Minibinder variants against a Mut7-C RNAse domain-containing protein

The target is a Mut7-C RNAse domain-containing protein from Halobacteria.

Target sequence: MRFLLDTMCGGLVAYLRMCDYDTVYAGDREPVLESDDDLLAVAAAEDRTLVTRDTELAARAADAILLTALEVEEQLGELSEAGVELELAAAPSYCGRCNGGLERVDPSAETPEYAPSPVADPVDDSGGEDEDSDAMAVWRCQSCGQYFWRGSHWDCVAQVLARYSSLT

Starting minibinder sequence: SRYGRADYDRLGERIKRTILELFRELRERHARRPLSPERRREIRMRLYDAYHSLYFQTYLREDYERIERKFERAVRELRRAIQ

A model of the two together, with the target as the first chain:
Amino acid sequence: MRFLLDTMCGGLVAYLRMCDYDTVYAGDREPVLESDDDLLAVAAAEDRTLVTRDTELAARAADAILLTALEVEEQLGELSEAGVELELAAAPSYCGRCNGGLERVDPSAETPEYAPSPVADPVDDSGGEDEDSDAMAVWRCQSCGQYFWRGSHWDCVAQVLARYSSLT
Amino acid sequence: SRYGRADYDRLGERIKRTILELFRELRERHARRPLSPERRREIRMRLYDAYHSLYFQTYLREDYERIERKFERAVRELRRAIQ
């Protein structure tokens, strides 16, 4: 399932990408997809399910999910009720920032200092005090170059998603 | 909120830049008076986690001023930990 989110649904973007869905946000396009006709054209051309709070727009789309809630956590529940599986990817494919393809960072590759070492990084200048104990899987976006890993935010999102998927 | 996409992008870049500054401060602190490996690792993990969680919140479009307050609190706490 591939998504197009209208500008009202921007809070869902990162959640859907973390759940391994190709997700286009109307606000990220140039020009921004503001008109109903443009949203419908892109959804059809790219075979995307339109996610919107606009009842009339949803009725015009070939595939749509109508949301009624304003809060993101309630919207996630509405997606689950509509049959969207909300499970965090073990190996995420889509950049949470830009929807670009993620690739696993080679253990031998350098990372920017803000990212932890990939699985088998060289030890620092402390010798036997190996930074490998801090290592975790790291991905890089092929489009925007941003680095990602599964940190504490990942665990927090998992808790949010478990709550909604367990409400069946 | 009056904050748009450009405001969140600037906040995200500010977060990244400041976290890089804190990594530099940790290196300088360690060079003056070496930290134990356990203490260095603890502070580095807090830096990675603070960066990634705060930077990611700019994608989630959380309340801008709330992200900013969390960020400024985290920076103060991390600087104290580096002392």

All structures and binding effects described here are computed predictions, not laboratory measurements.

The first variant makes the replacement Tyr51Phe in the binder's second helix, where the tyrosine rests against target Tyr114 and Trp149 and hydrogen-bonds to Gln146. Predicted binding by this variant far surpasses that of the starting design, making it the running best. Phe51 keeps the aromatic contacts without the hydrogen bond, and binder His52 gains bonds to the target backbone at Gly151 and His153. Removing the hydroxyl may let this part of the helix seat more favorably.

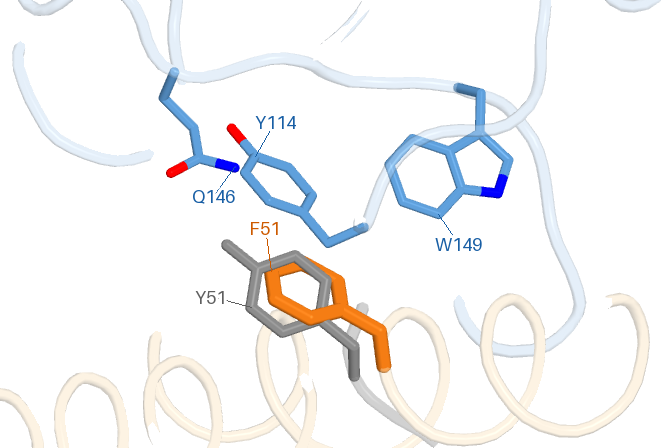
Tyr51Phe, with the old side chain in gray, the new one in orange, and target Tyr114, Gln146 and Trp149 in blue. Throughout, dashed lines are the polar contacts of just the one model drawn; the discussion ignores those that don't recur across predictions.

Arg5Asn, Lys16Asp and Asp49Asn come together. Binder Arg5 forms a salt bridge with target Asp28, Lys16 contacts target Tyr114 and Gln146, and Asp49 hydrogen-bonds to target Ser152. For this variant, predicted affinity falls sharply relative to the running best. No reliable bound arrangement emerges, so contacts cannot show which of the charge changes matters.

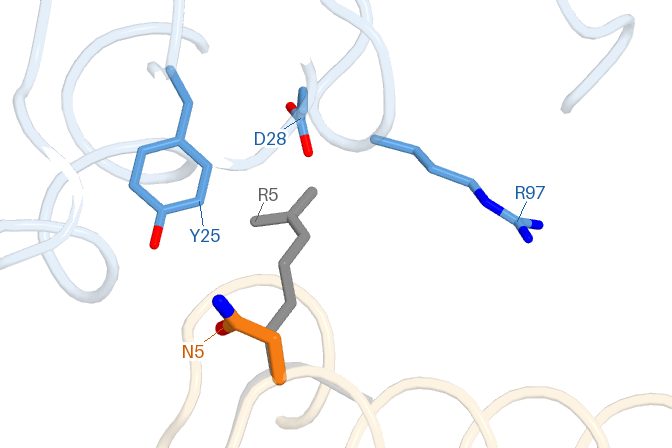
Arg5Asn, overlaid on the earlier design's pose, with target Tyr25, Asp28 and Arg97.

Tyr48Ile replaces a second-helix ring that lies along the target loop of Tyr114, Ala115 and Pro116. The variant is modelled as an improved binder and becomes the running best. Ile48 keeps target Ala115 and Pro116 and exchanges Tyr114 for Trp149. A compact, branched hydrocarbon probably fits between the loop and the tryptophan better than a flat ring does.

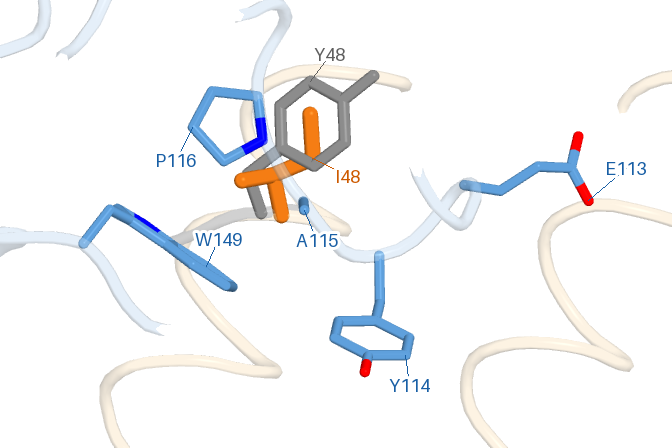
Tyr48Ile beside target Tyr114, Ala115, Pro116 and Trp149.

Ile48Val takes one carbon from the side chain now touching target Ala115, Pro116 and Trp149. The model reports greatly impaired binding, so isoleucine stays. Val48 touches only target Tyr114, and binder Asp49 loses its bond to target Ser152. Since both side chains are branched and nonpolar, the likely problem is reach.

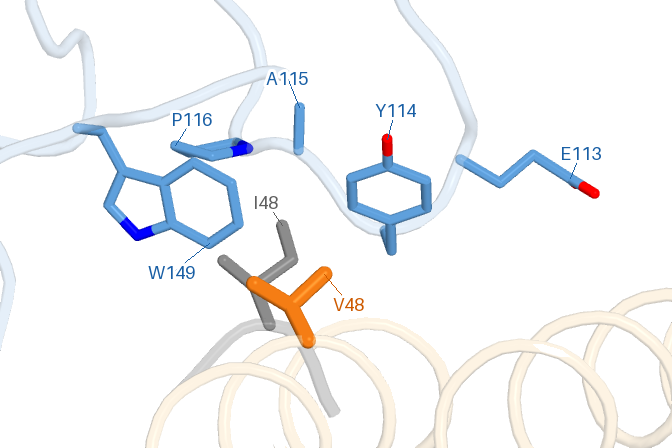
Ile48Val beside target Tyr114, Ala115, Pro116 and Trp149.

Asp49Gln, Phe51Met and Phe56Val all alter the second helix. Binder Asp49 bonds to target Ser152, Phe51 meets target Tyr114 and Trp149, and Phe56 sits against target Phe148, Trp149 and His153. Computed binding by this variant trails far behind that of the running best. Gln49 preserves the hydrogen bond, but Met51 retains only target Tyr114 and Val56 only target His153. Thinner packing around Trp149 is a plausible cause, though no replacement is tested alone.

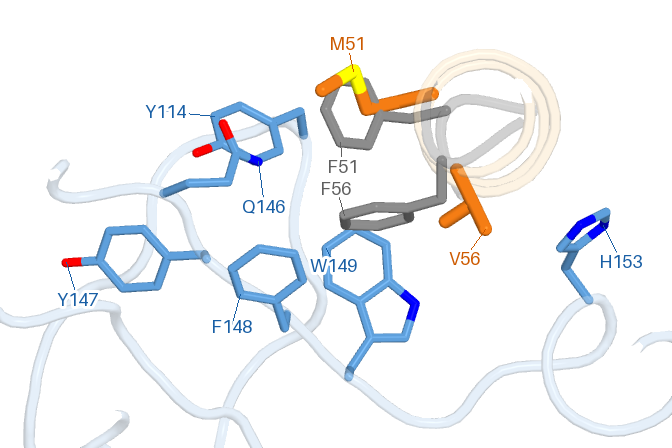
Phe56Val and Phe51Met with target Tyr114, Phe148, Trp149 and His153.

The next variant combines Arg5Lys, Phe23Ile and Ser53Asn. Binder Arg5 pairs with target Asp28 and bonds to the Arg97 backbone, Phe23 covers target Glu113 and Tyr114, and Ser53 only grazes target Ser152 and His153. For this combination, expected affinity drops steeply relative to the running best. Lys5 keeps the salt bridge, Ile23 loses target Tyr114, and Asn53 remains marginal. Binder His52 also loses backbone bonds to target Gly151 and His153, suggesting a disturbance that spreads beyond the replaced positions.

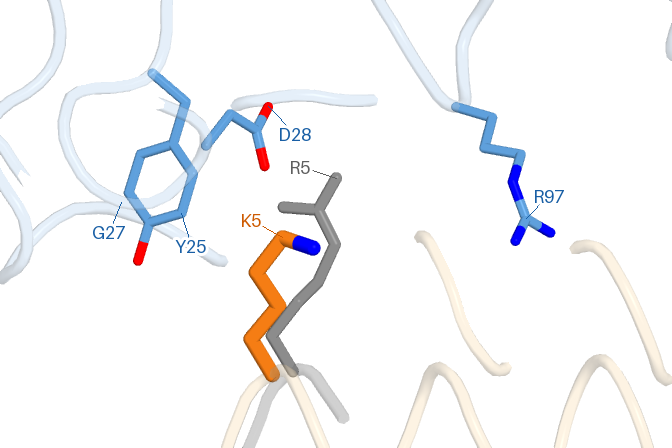
Arg5Lys with target Tyr25, Gly27, Asp28 and Arg97.

Gln57His changes a second-helix residue that leans on target His153. In the prediction, this variant behaves as a severely compromised binder and is set aside. His57 merely brushes target Cys156, while binder Asp49 and His52 lose hydrogen bonds along the target's Gly151 to His153 stretch. The rigid ring may be unable to lie where the flexible glutamine does.

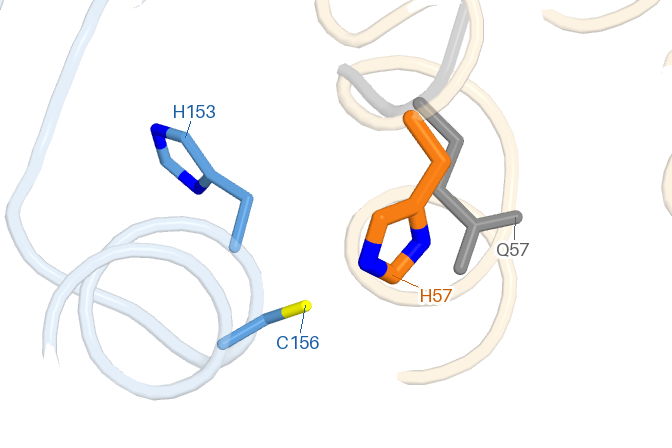
Gln57His near target His153 and Cys156.

Asp9Glu, Phe51Tyr and His52Asp are made together. Binder Asp9 pairs with target Arg97, and Phe51 touches target Tyr114 and Trp149. Binder His52 nestles among target Trp149, Gly151, His153 and Trp154, bonding to the backbone there. The model returns impaired binding, and the running best is unchanged. Glu9 has no lasting contact, Tyr51 bonds to target Gln146 again, and Asp52 forms its own hydrogen bonds but leaves target Trp154. The earlier comparison at position 51 suggests that tyrosine contributes, so the effect of Asp52 is unclear.

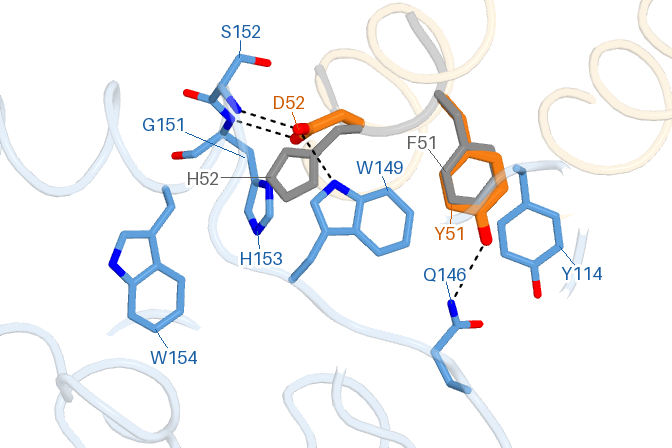
His52Asp and Phe51Tyr with target Tyr114, Gln146, Trp149 and Gly151 through Trp154.

Asp49Glu, His52Glu and Tyr59Ala form another variant. Binder Asp49 bonds to target Ser152, His52 holds the adjoining target backbone, and Tyr59 lies over target Gly96, Arg97 and Phe148. Binding by this variant is predicted to trail that of the running best. Glu49 finds no stable partner, Glu52 bonds to target Trp149 and Ser152, and Ala59 scarcely reaches target Ala14. The new bonds apparently cannot offset the lost contacts, including the surface that a small alanine leaves uncovered.

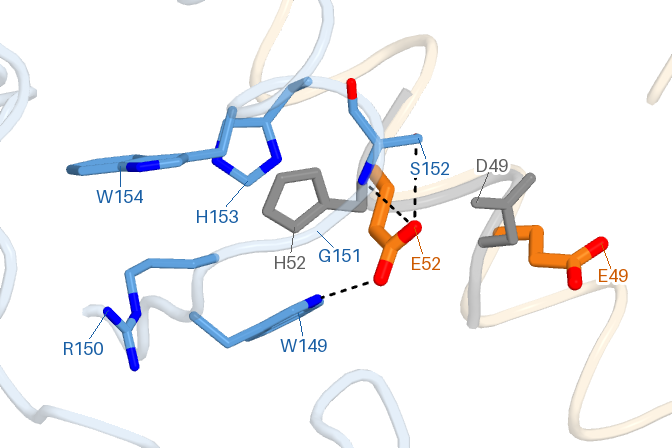
His52Glu and Asp49Glu with target Trp149 through Trp154.

Leu20Glu, Arg27Met and Phe56Leu span both helices. Binder Leu20 lightly touches target Glu113 and Tyr114, Arg27 forms a salt bridge with that glutamate, and Phe56 contacts target Phe148, Trp149 and His153. For this variant, computed affinity falls far below that of the running best. Glu20 stays peripheral, Met27 holds no consistent contact, and Leu56 meets target Met18 and His153. Removing a positive charge and adding a negative one near target Glu113 is probably unfavorable, and the altered packing at position 56 may add to the cost.

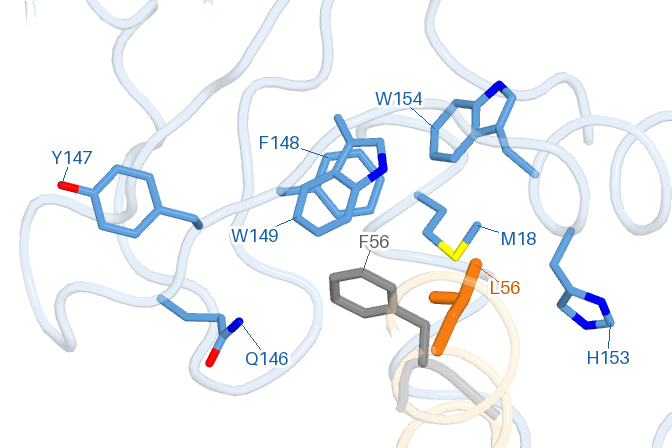
Phe56Leu with target Met18, Phe148, Trp149 and His153.

Phe23Leu replaces the first-helix ring resting on target Glu113 and Tyr114. The variant is modelled as a much poorer binder than the running best. Leu23 touches the same residues, so its own contacts do not explain the result. Elsewhere, binder Arg44 gains bonds to the target backbone, while Lys16 loses its bond to target Gln146 and His52 leaves target Gly151. The ring may help set the binder's overall position.

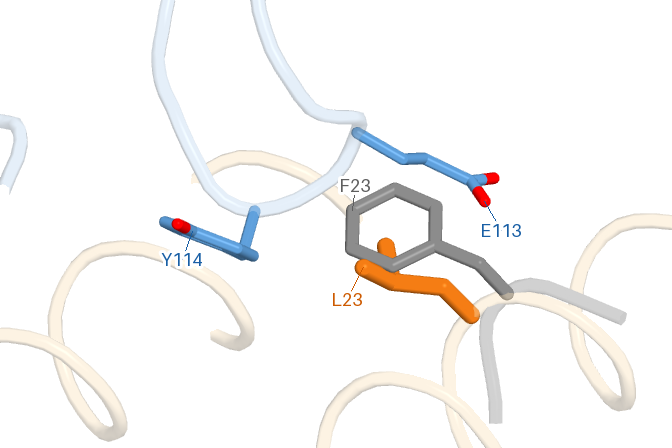
Phe23Leu beside target Glu113 and Tyr114.

Gln57Ser shortens the binder side chain that lies against target His153. The model indicates impaired binding, and glutamine is kept. Ser57 hydrogen-bonds to that histidine, as does binder Glu62, while binder Lys16 comes close to the like-charged target Arg97. Taken with Gln57His, this suggests that glutamine's packing is worth more here than an added hydrogen bond.

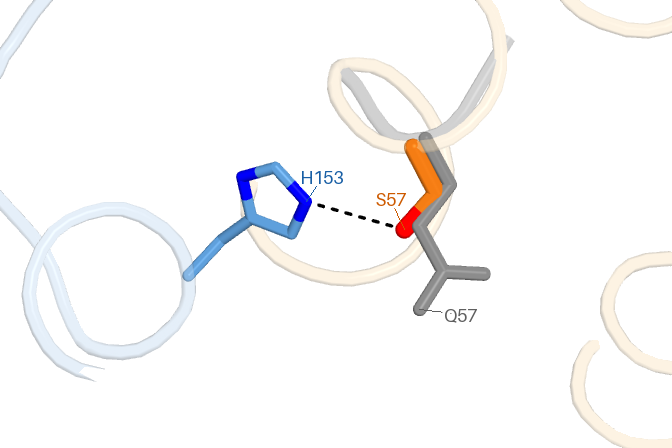
Gln57Ser beside target His153.

Arg5Lys, Phe56Met and Tyr59Leu are tried as a group. Binder Arg5 pairs with target Asp28 but lies near the positive target Arg17 and Arg97. Binder Phe56 touches target Phe148, Trp149 and His153, and Tyr59 covers target Gly96, Arg97 and Phe148. Predicted binding by this variant surpasses that of the running best, and all three replacements carry forward. Lys5 keeps the salt bridge, avoids the like charges and settles against target Tyr25 and Gly27. Met56 trades target Trp149 for Met18, and Leu59 keeps the tyrosine's partners. Less repulsion and a better nonpolar fit could both help, but the credit cannot be divided, and Arg5Lys also appears in a much poorer variant.

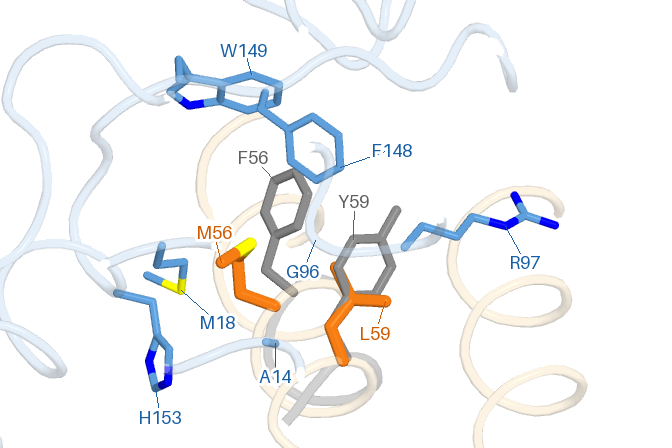
Tyr59Leu and Phe56Met with target Met18, Gly96, Arg97, Phe148 and His153.

His52Arg, Ser53Leu and Leu60Arg follow. Binder His52 now bonds to the backbone of target Ser152, His153 and Trp154, Ser53 skims target His153, and Leu60 rests on target Ala14 and Tyr15. For this variant, expected affinity falls sharply relative to the running best. The complex is too uncertain to read contacts from. Long, charged arginines plausibly suit neither the close backbone site nor the largely nonpolar patch.

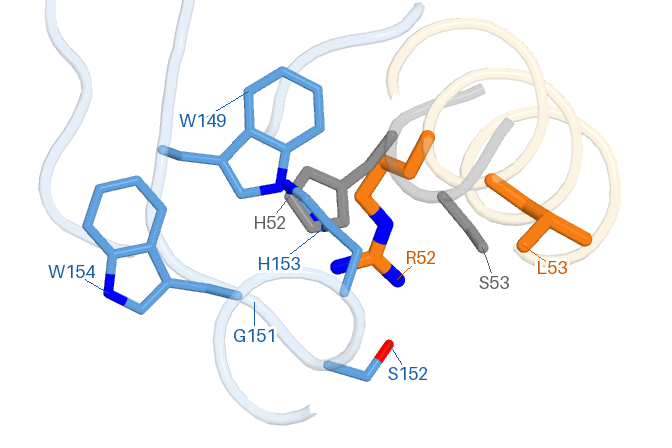
His52Arg and Ser53Leu with target Trp149 and Gly151 through Trp154.

Another variant carries Arg41Val, His52Thr and Ser53Tyr. Binder Arg41 forms salt bridges with target Asp121 and Asp124, His52 holds the target backbone from Ser152 to Trp154, and Ser53 is at the interface's edge. The variant behaves in the model as a heavily compromised binder and is dropped. Val41 and Tyr53 make no persistent contact, and Thr52 bonds to target Trp149 without the histidine's backbone bonds. Losing both the charge pairing and those bonds probably accounts for the decline.

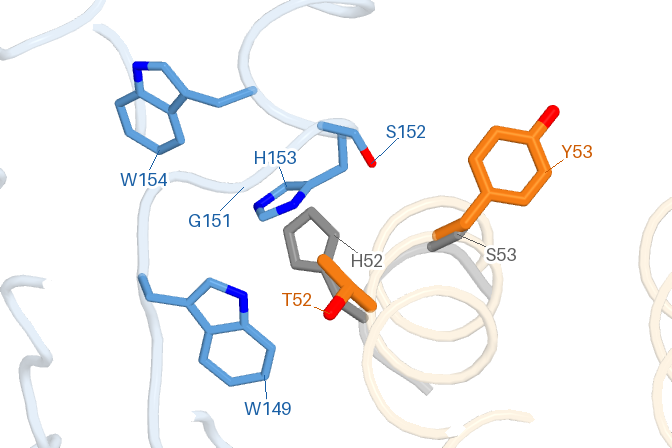
His52Thr and Ser53Tyr with target Trp149 and Gly151 through Trp154.

Glu13Val replaces a first-helix residue that forms a salt bridge with target Arg97. The model gives essentially unaltered binding, and the running best keeps glutamate. Val13 has no regular partner, and the links from binder Arg41 to target Asp121 and from binder Tyr55's hydroxyl to target Gln146 also lapse. The Glu13 bridge comes and goes among earlier variants, consistent with a small contribution.

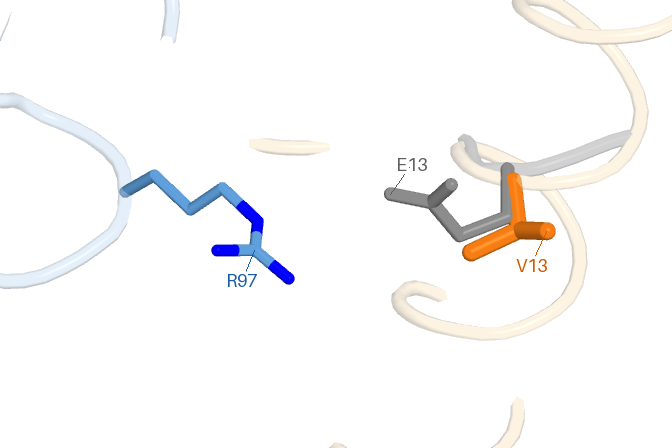
Glu13Val near target Arg97.

Glu13Arg, Arg41Asn and Met56Arg are combined. Binder Glu13 pairs with target Arg97, Arg41 pairs with target Asp121 and Asp124, and Met56 lies among target Met18, Phe148 and His153. Computed binding by this variant lags far behind that of the running best. With no dependable pose, any explanation is tentative: Arg13 could repel target Arg97, Asn41 cannot form salt bridges, and Arg56 would bring charge into a mostly nonpolar site.

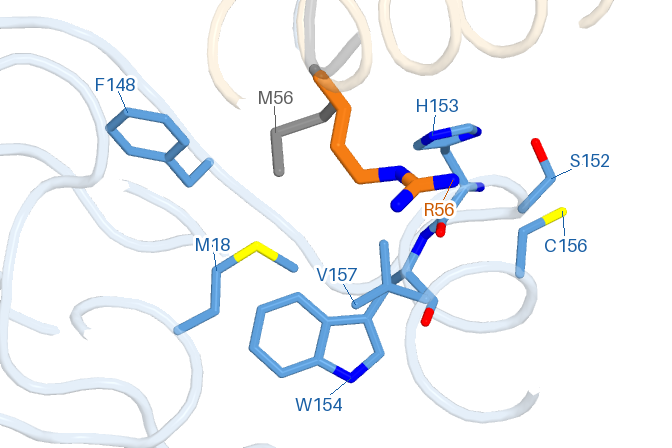
Met56Arg, overlaid on the earlier design's pose, with target Met18, Phe148, His153 and Val157.

The best design overall carries Arg5Lys, Tyr48Ile, Tyr51Phe, Phe56Met and Tyr59Leu. Its interface is confidently modelled, and it is predicted to bind far better than the starting design.

Final sequence: SRYGKADYDRLGERIKRTILELFRELRERHARRPLSPERRREIRMRLIDAFHSLYMQTLLREDYERIERKFERAVRELRRAIQ

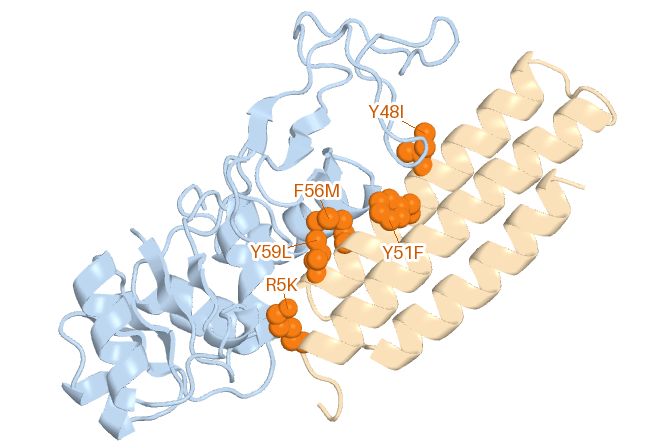
The final complex, with the target in pale blue, the binder in pale orange and the side chains that differ from the start as orange spheres.

The predictions favor a binder whose second helix fits closely around target Trp149 and His153. Single replacements support isoleucine over tyrosine or valine at binder position 48, phenylalanine over tyrosine at 51, and glutamine over histidine or serine at 57. On the first helix, they support phenylalanine at 23, against target Glu113 and Tyr114.

Combined replacements give less certain support to binder His52 and Asp49 for hydrogen bonding around target Ser152, and to substantial nonpolar side chains at 56, 59 and 60, which are methionine, leucine and leucine in the best design. Around this core, the favored design meets the target's acidic residues with positive ones: Lys5 for target Asp28, Arg27 for target Glu113, and Arg41 for target Asp121 and Asp124. Binder position 13 appears to tolerate losing its charge. The predictions argue against trimming the packing residues to valine or alanine, putting arginine at 52, 56 or 60, and giving up a close fit for the sake of an extra hydrogen bond.